Q: The site on this target, a SEC-C motif-containing protein from Halobacteroidaceae, features a loop proline set between a tyrosine and a glutamate. A 68-residue minibinder is modelled against it.

The target sequence is: MSKKIGRNDRCPCGSGRKYKKCCINKFVTNKFIQWEINARDILISEPKNDDIVKIFFNVLDIIDRRDWKGACHATCAVLYVLFSEIGLKPTLCLGEVKYSNIVFDHSWIEISNNVYDAAIFKTIHGDMLFSPIINGVSVDTKQPPKAEYGIVSGQAISAYAKKIKNTSFEKYMSNYPERKNGLWDFVKIIAKKISLDVNIQELKSKYSNVKWSDK

The starting binder is: QINLKNIGKPGFVLLLYKNRHLWGVLAIMMTDEDKKALRKAAEEVRDNSKSEEEREAAREVLKAFFDR

In silico complex, binder last:
Amino acid sequence: MSKKIGRNDRCPCGSGRKYKKCCINKFVTNKFIQWEINARDILISEPKNDDIVKIFFNVLDIIDRRDWKGACHATCAVLYVLFSEIGLKPTLCLGEVKYSNIVFDHSWIEISNNVYDAAIFKTIHGDMLFSPIINGVSVDTKQPPKAEYGIVSGQAISAYAKKIKNTSFEKYMSNYPERKNGLWDFVKIIAKKISLDVNIQELKSKYSNVKWSDK
Amino acid sequence: QINLKNIGKPGFVLLLYKNRHLWGVLAIMMTDEDKKALRKAAEEVRDNSKSEEEREAAREVLKAFFDR
């Protein structure tokens, strides 16, 4: 048999990820199963609930598999387009979030004033796994989240958030690394999983004027 | 904080890799010359670094930014 697989070695399952980010993450995989059950309960009376769950959890899978720590703008951009494409009216939010003693710049989605936040799952603020938020509810507990969205600290937004906000949505999406068509490729991949056939050039035109909404 | 003037200096490719959350904004901030410098720096690290961590970081950066 081969020698021991190191935590940072390529996972032997062929995913292309480090072992610590793939097969070692059995605890996270079990959490995703329970979270999906809870998300379906939370959304049971919402229109398009099956598509919402599929979209949201495919984005969570990207965050986990690609180690997108702190990639709130990217995940929200993908969610915004996909939620819009299934007929919802999302708001692409940028603001401050408070969790415990930590205040940080963040991006999230709101639909009918209810928060959807996948990226809080993997922040850069320690080794915590924060519960994702669906329809204003913690997926882990099915209760109101501990995170407070849209707080006002008086601090300026980061230079990076300012740059993203001042860049056209199409340019941000198209220039994102990792895929030939940037984030549009992730939109197309997830859309296929909900039987939605999208055209990237049409999406670029349709969403050319999208802006983050300050909260 | 990532300083694009440091492309090519020791440790930059690893620092970039450890700050993956910034890749989207850095991709729109980099000039064509910055991208050329980054590619050259990452190829040098991939081929010549004695650190496996640095070599892996270089491979991932090259794949993400240049070998789509």

How do the two meet?

A: That proline is the target's P177, and the binder's W23 and F65 both rest against it. The binder's second helix also lies along a helical stretch of the target that includes Y160, K163 and I164, while its C-terminal end runs beside the loop at E178, R179 and K180. All structures and outcomes here are computed, and none has been tested by experiment. Each design is compared with the reference, meaning the best design so far.

Q: Every mutation is in the binder, beginning with A64G. What would you expect it to do to binding strength, if anything?

A: Probably strengthen it, according to the prediction. A64, in the fourth helix, makes a backbone-to-backbone hydrogen bond with the target's E178 and also leans on that residue. Glycine gives up the packing but keeps the bond. Elsewhere in the binder, R68 gains contact with P177 and a hydrogen bond to the K180 backbone, and I28 reaches I164, while R20 loses its bond to the backbone of the target's R66. A more flexible backbone may let the tail settle against the loop. This design becomes the reference.

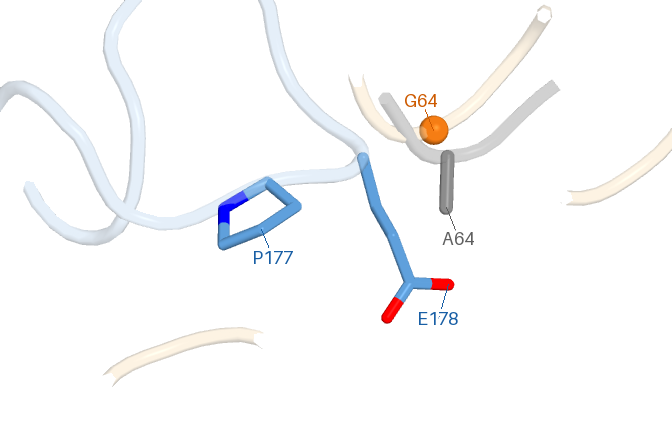
A64G beside the target's P177 and E178, with the old side chain in gray, the new one in orange and target residues in blue. In every panel, a dashed line is a polar contact in that particular model; some don't hold up in repeat predictions, and the text doesn't count them.

Q: Does E60K give the target a stronger partner than the reference?

A: Yes, a stronger partner in the model. Position 60 is also in the fourth helix, but neither glutamate nor lysine keeps steady contact with the target, so the contacts do not explain the gain. Reversing the charge might act on the helix itself or at longer range. E60K is carried forward alongside A64G.

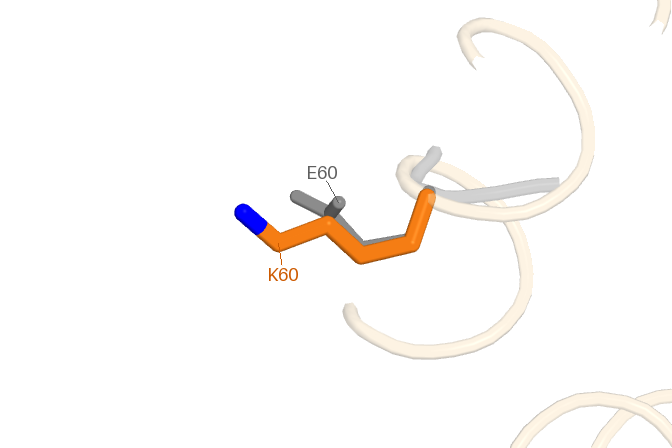
E60K, with no target residue near enough to be drawn.

Q: With F65I, would the binder hold the target more firmly?

A: No, it is predicted to hold far less firmly. F65, in the fourth helix, lies against the target's P177, and with isoleucine there the binder has no reliable placement. Proline rings stack well on aromatic faces, and a branched aliphatic side chain probably cannot supply that flat surface.

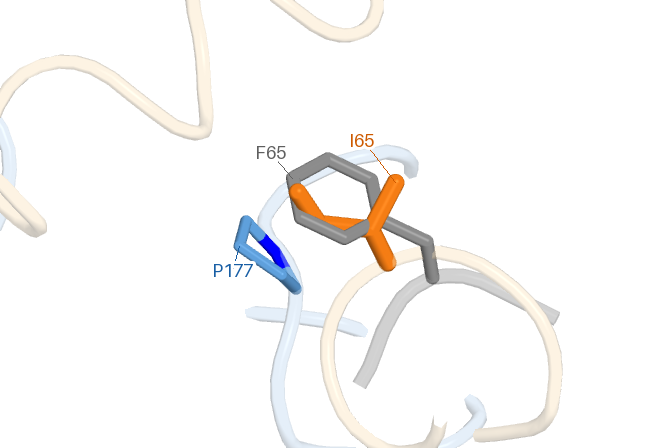
F65I with the target's P177.

Q: Does G24R weaken or strengthen binding?

A: It greatly weakens predicted binding. G24, in the second helix, just grazes the target's Y172, Y176 and P177. With arginine, the binder adopts a different pose, in which the new side chain merely brushes T123. The likely reading is that glycine lets the helix approach closely, leaving no room for a long, charged residue.

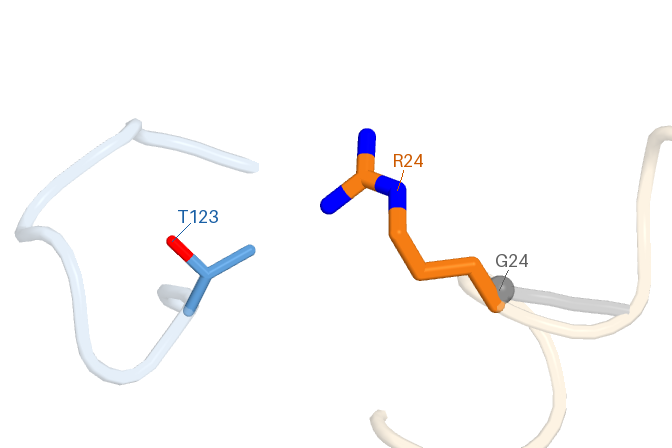
G24R with the target's T123.

Q: Does R68E undermine what the reference already does well?

A: Yes, severely, in the prediction. R68, the binder's last residue, hydrogen bonds to the target's backbone at S174, Y176, R179 and K180, and lies against P177, R179 and K180. With glutamate, no dependable complex emerges. Arginine can donate hydrogen bonds to several backbone carbonyls at once, whereas glutamate is shorter and its carboxylate only accepts them, which plausibly accounts for the loss.

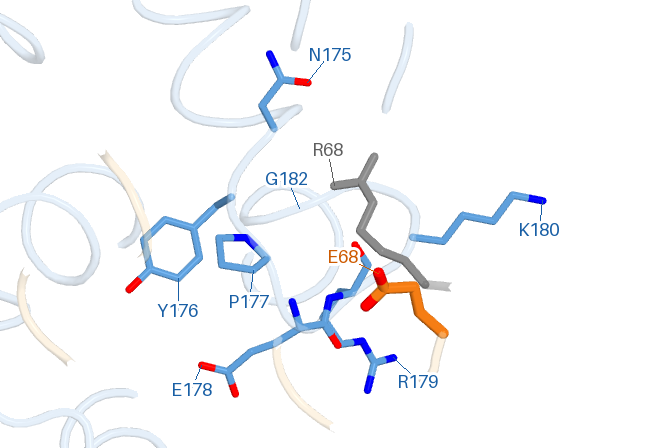
R68E beside the target's loop, including Y176, P177, R179 and K180.

Q: What effect on binding would you expect from K18E?

A: Probably none, as the computed result is about the same. Position 18, in the first helix, has no lasting contact with the target as either lysine or glutamate, which may be why it tolerates the charge reversal. The reference keeps K18.

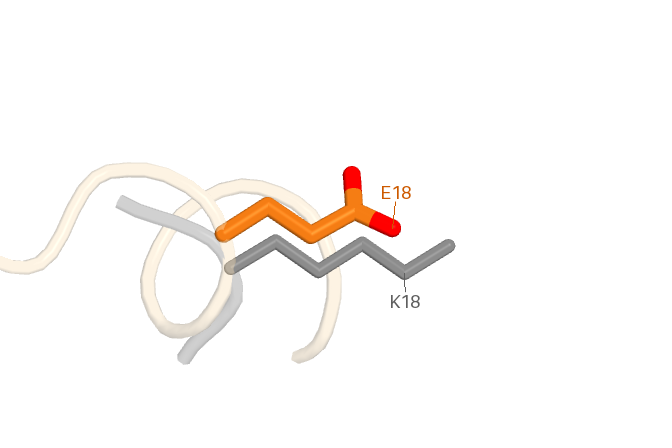
K18E, with no target residue within drawing range.

Q: Do R20K and G64A together make a stronger partner for the target?

A: Yes, the pair is predicted to make a stronger one. R20, in the second helix, forms a salt bridge with the target's E178 but sits close to the like charge of R66. Lysine keeps the salt bridge, no longer shows that close approach of charges, and hydrogen bonds to the R66 backbone. Restoring A64 brings back the packing against E178 while preserving the backbone bond, and the binder's R68 gains a backbone-to-backbone bond with K180.

Lysine's compact charged tip may fit better between an acidic and a basic neighbor, but neither mutation can take the credit alone. This becomes the reference, differing from the start by R20K and E60K.

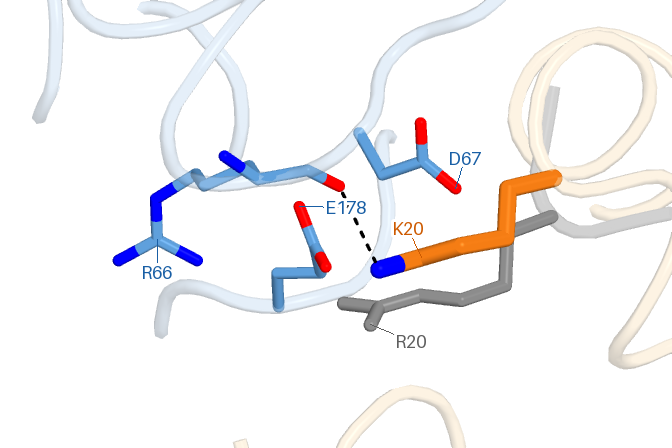
R20K with the target's R66, D67 and E178.

Q: Would I28V give the binder a firmer hold?

A: No, a much looser one is predicted. I28, in the second helix, nestles among the target's K163, T167, K171 and Y172. Valine ends up against K122 and I124 instead, on another part of the surface, and the binder's R68 loses its backbone-to-backbone bond with K180. Valine is only one carbon smaller, which suggests that the original pose depends on filling this spot closely.

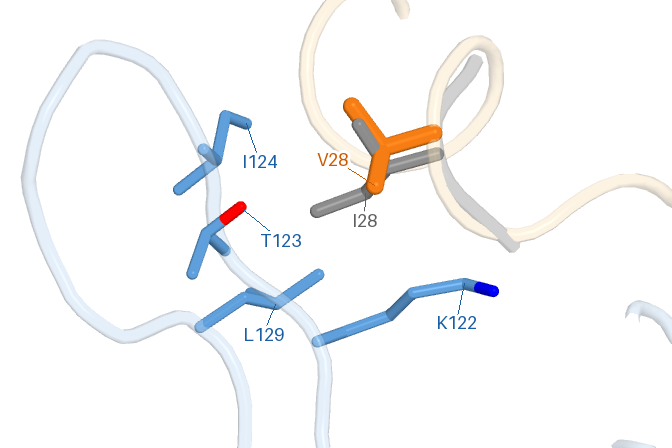
I28V with the target's K122, T123, I124 and L129.

Q: Is binding weakened or strengthened by V25Q combined with F65H?

A: It is weakened sharply in the model. V25, in the second helix, sits against the target's Y160, K163 and I164, while F65 covers P177. With both replaced, the binder cannot be placed with confidence. Glutamine brings a polar amide to a largely nonpolar patch, and histidine offers a smaller, more polar ring than phenylalanine. Either or both could be responsible.

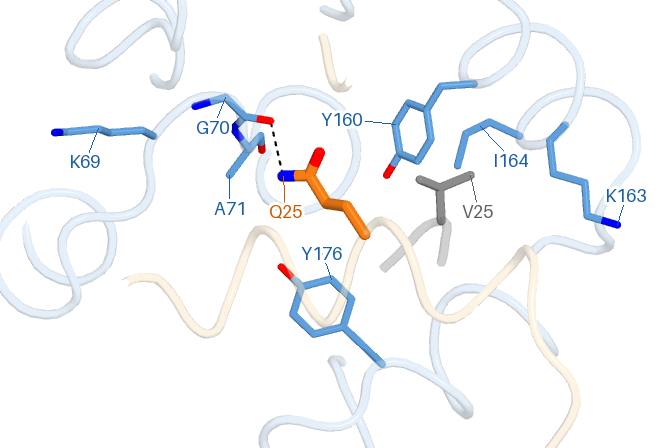
V25Q with nearby target residues, including Y160, K163 and I164.

Q: Does L22R with A64P undercut the strengths of the reference?

A: Yes, the predicted setback is large, and the binder's position becomes uncertain. In the reference, L22 of the second helix rests on the target's Y160, and A64 touches E178 and bonds to its backbone. Arginine puts a charge where a nonpolar contact was. Proline lacks the backbone amide hydrogen and tends to distort helices, so it could disturb that bond. The two effects cannot be separated here.

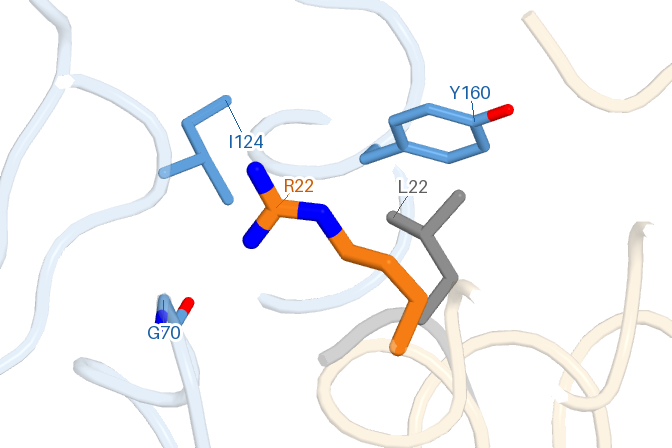
L22R with the target's G70, I124 and Y160.

Q: What is F65M likely to do to the strength of binding?

A: Probably weaken it a great deal, going by the prediction. The contact between F65 and the target's P177 gives way to a complex with no trustworthy arrangement. Methionine is hydrophobic and flexible, yet fares as poorly as isoleucine, so a greasy side chain alone seems insufficient. The broad, nonpolar ring is probably what matters.

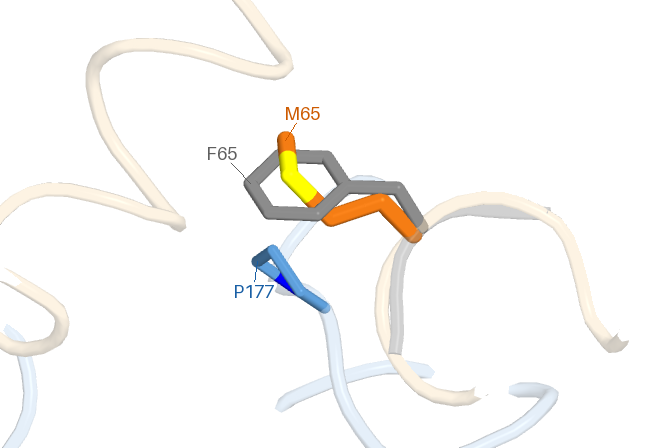
F65M with the target's P177.

Q: Does the target get a stronger partner from M29E plus R68N?

A: No, the prediction is a weaker one. M29, in the second helix, touches the target's Y160 and K163. Glutamate stays against K163 and forms a salt bridge with it, but leaves Y160. Asparagine at 68 touches E178 and R179 and bonds to the R179 backbone, but lacks arginine's bonds to S174, Y176 and K180.

Elsewhere, the binder's H21 gains a backbone hydrogen bond to Y160 as I2 loses one, K20 loses its salt bridge with E178, and A27 comes away from P177. The new contacts apparently do not repay the losses, though the cost cannot be assigned to either mutation.

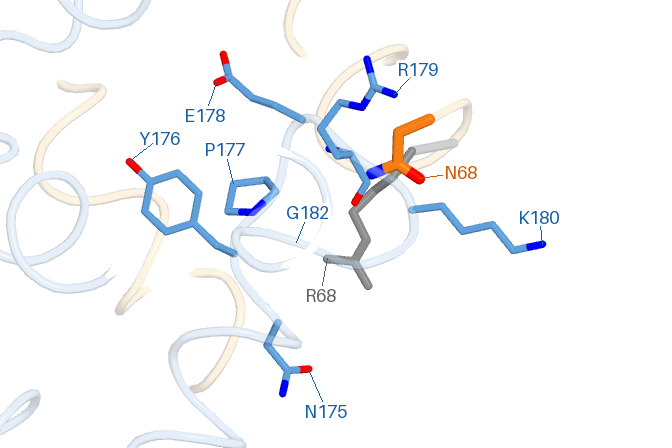
R68N beside the target's loop, including P177, E178, R179 and K180.

Q: Would the binder grip more tightly with I28L?

A: No, its modelled grip is far weaker. Leucine retains isoleucine's contacts with the target's T167, K171 and Y172, but trades K163 for N175. The binder's R68 also loses its contact with P177 and its backbone-to-backbone bond with K180. Leucine is the same size as isoleucine and branches differently, so together with the valine result this suggests that both length and shape count.

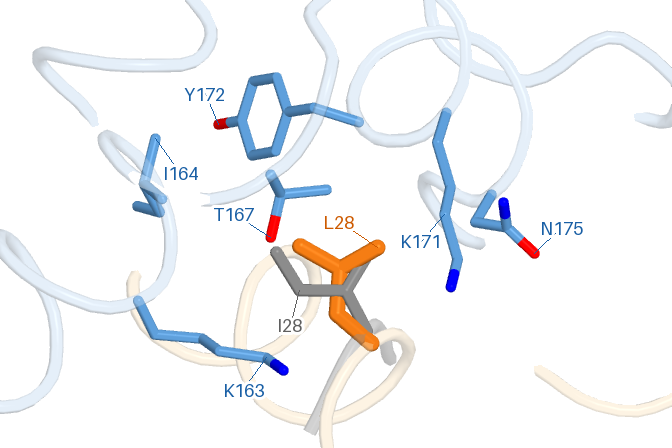
I28L among the target's K163, I164, T167, K171, Y172 and N175.

Q: Does V25I strengthen binding or weaken it?

A: It weakens the computed binding by a wide margin. Isoleucine still meets the target's Y160 and I164, but loses valine's contact with K163. The binder's I2 loses its backbone hydrogen bond to Y160, and R68 picks up N175 while giving up P177 and a bond to the K180 backbone. One extra carbon may be enough to nudge the helix and unsettle distant contacts.

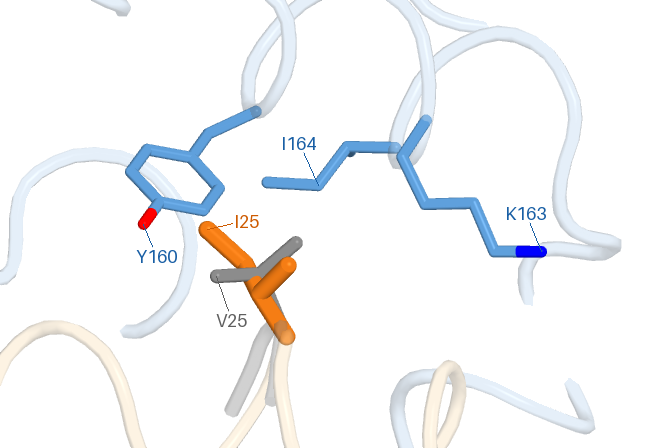
V25I with the target's Y160, K163 and I164.

Q: Does M29Y erode what the reference achieves against the target?

A: Yes, heavily, as modelled. Methionine lies across the target's Y160 and K163, whereas the tyrosine design finds no convincing docked position. A wide, rigid ring may not fit where a slender, flexible chain does.

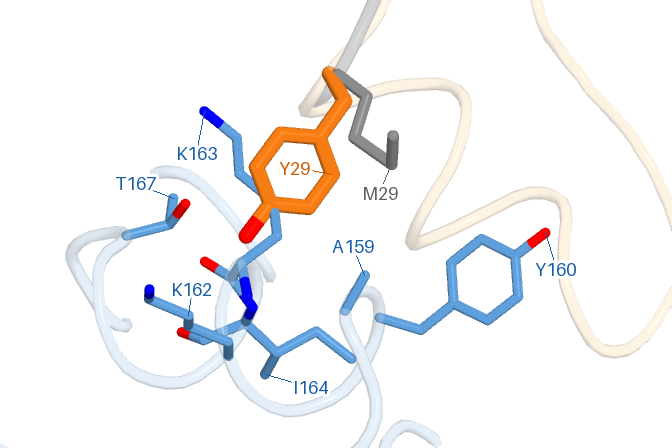
M29Y with nearby target residues, including Y160, K163 and I164.

Q: How would you expect W23L to affect binding?

A: The prediction is that it weakens it greatly. W23, in the second helix, covers the target's P177 and E178, and with leucine the binding mode is left unresolved. Leucine has much less surface and no aromatic face, so it probably leaves the proline poorly covered.

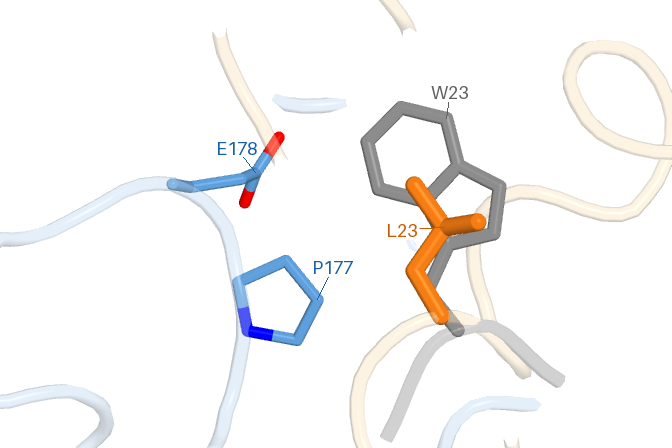
W23L with the target's P177 and E178.

Q: Which design is best overall?

A: The one carrying R20K and E60K, with position 64 back to alanine. It is predicted to be far better than the start, and its interface is modelled with confidence.

Its sequence is: QINLKNIGKPGFVLLLYKNKHLWGVLAIMMTDEDKKALRKAAEEVRDNSKSEEEREAARKVLKAFFDR

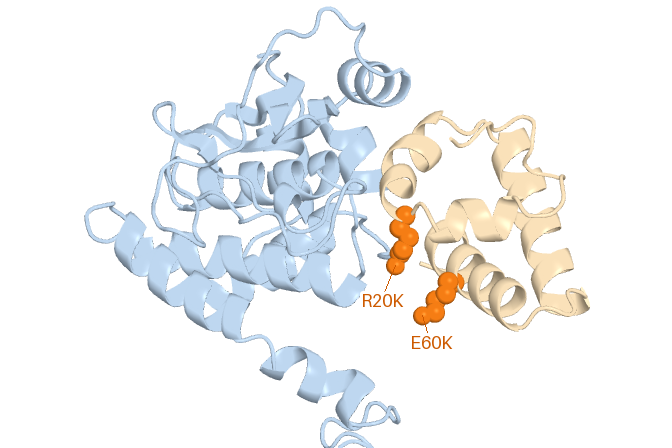
The whole final complex, with the target in pale blue, the binder in pale orange and side chains that differ from the start as orange spheres.

Q: What does this target want from a binder?

A: The predictions favor aromatic rings against the target's P177, supplied by W23 and F65, with a tiny G24 nearby. Along the target surface from Y160 to Y172, they favor closely fitted nonpolar side chains: valine at 25, isoleucine at 28, methionine at 29 and, on less direct evidence, leucine at 22.

For polar contacts, they favor R68 bonding along the target's loop backbone, and alanine or glycine at 64 to keep the backbone bond with E178. The best design pairs A64 with K20, which links E178 to the R66 backbone. Lysine at 60 is favored too, without any steady contact.

They argue against aliphatic replacements at 23 or 65, a long charged residue at 24, a bulky ring at 29 and an acid at 68. At 25 and 28, even adding, removing or moving a single carbon is predicted to cost heavily.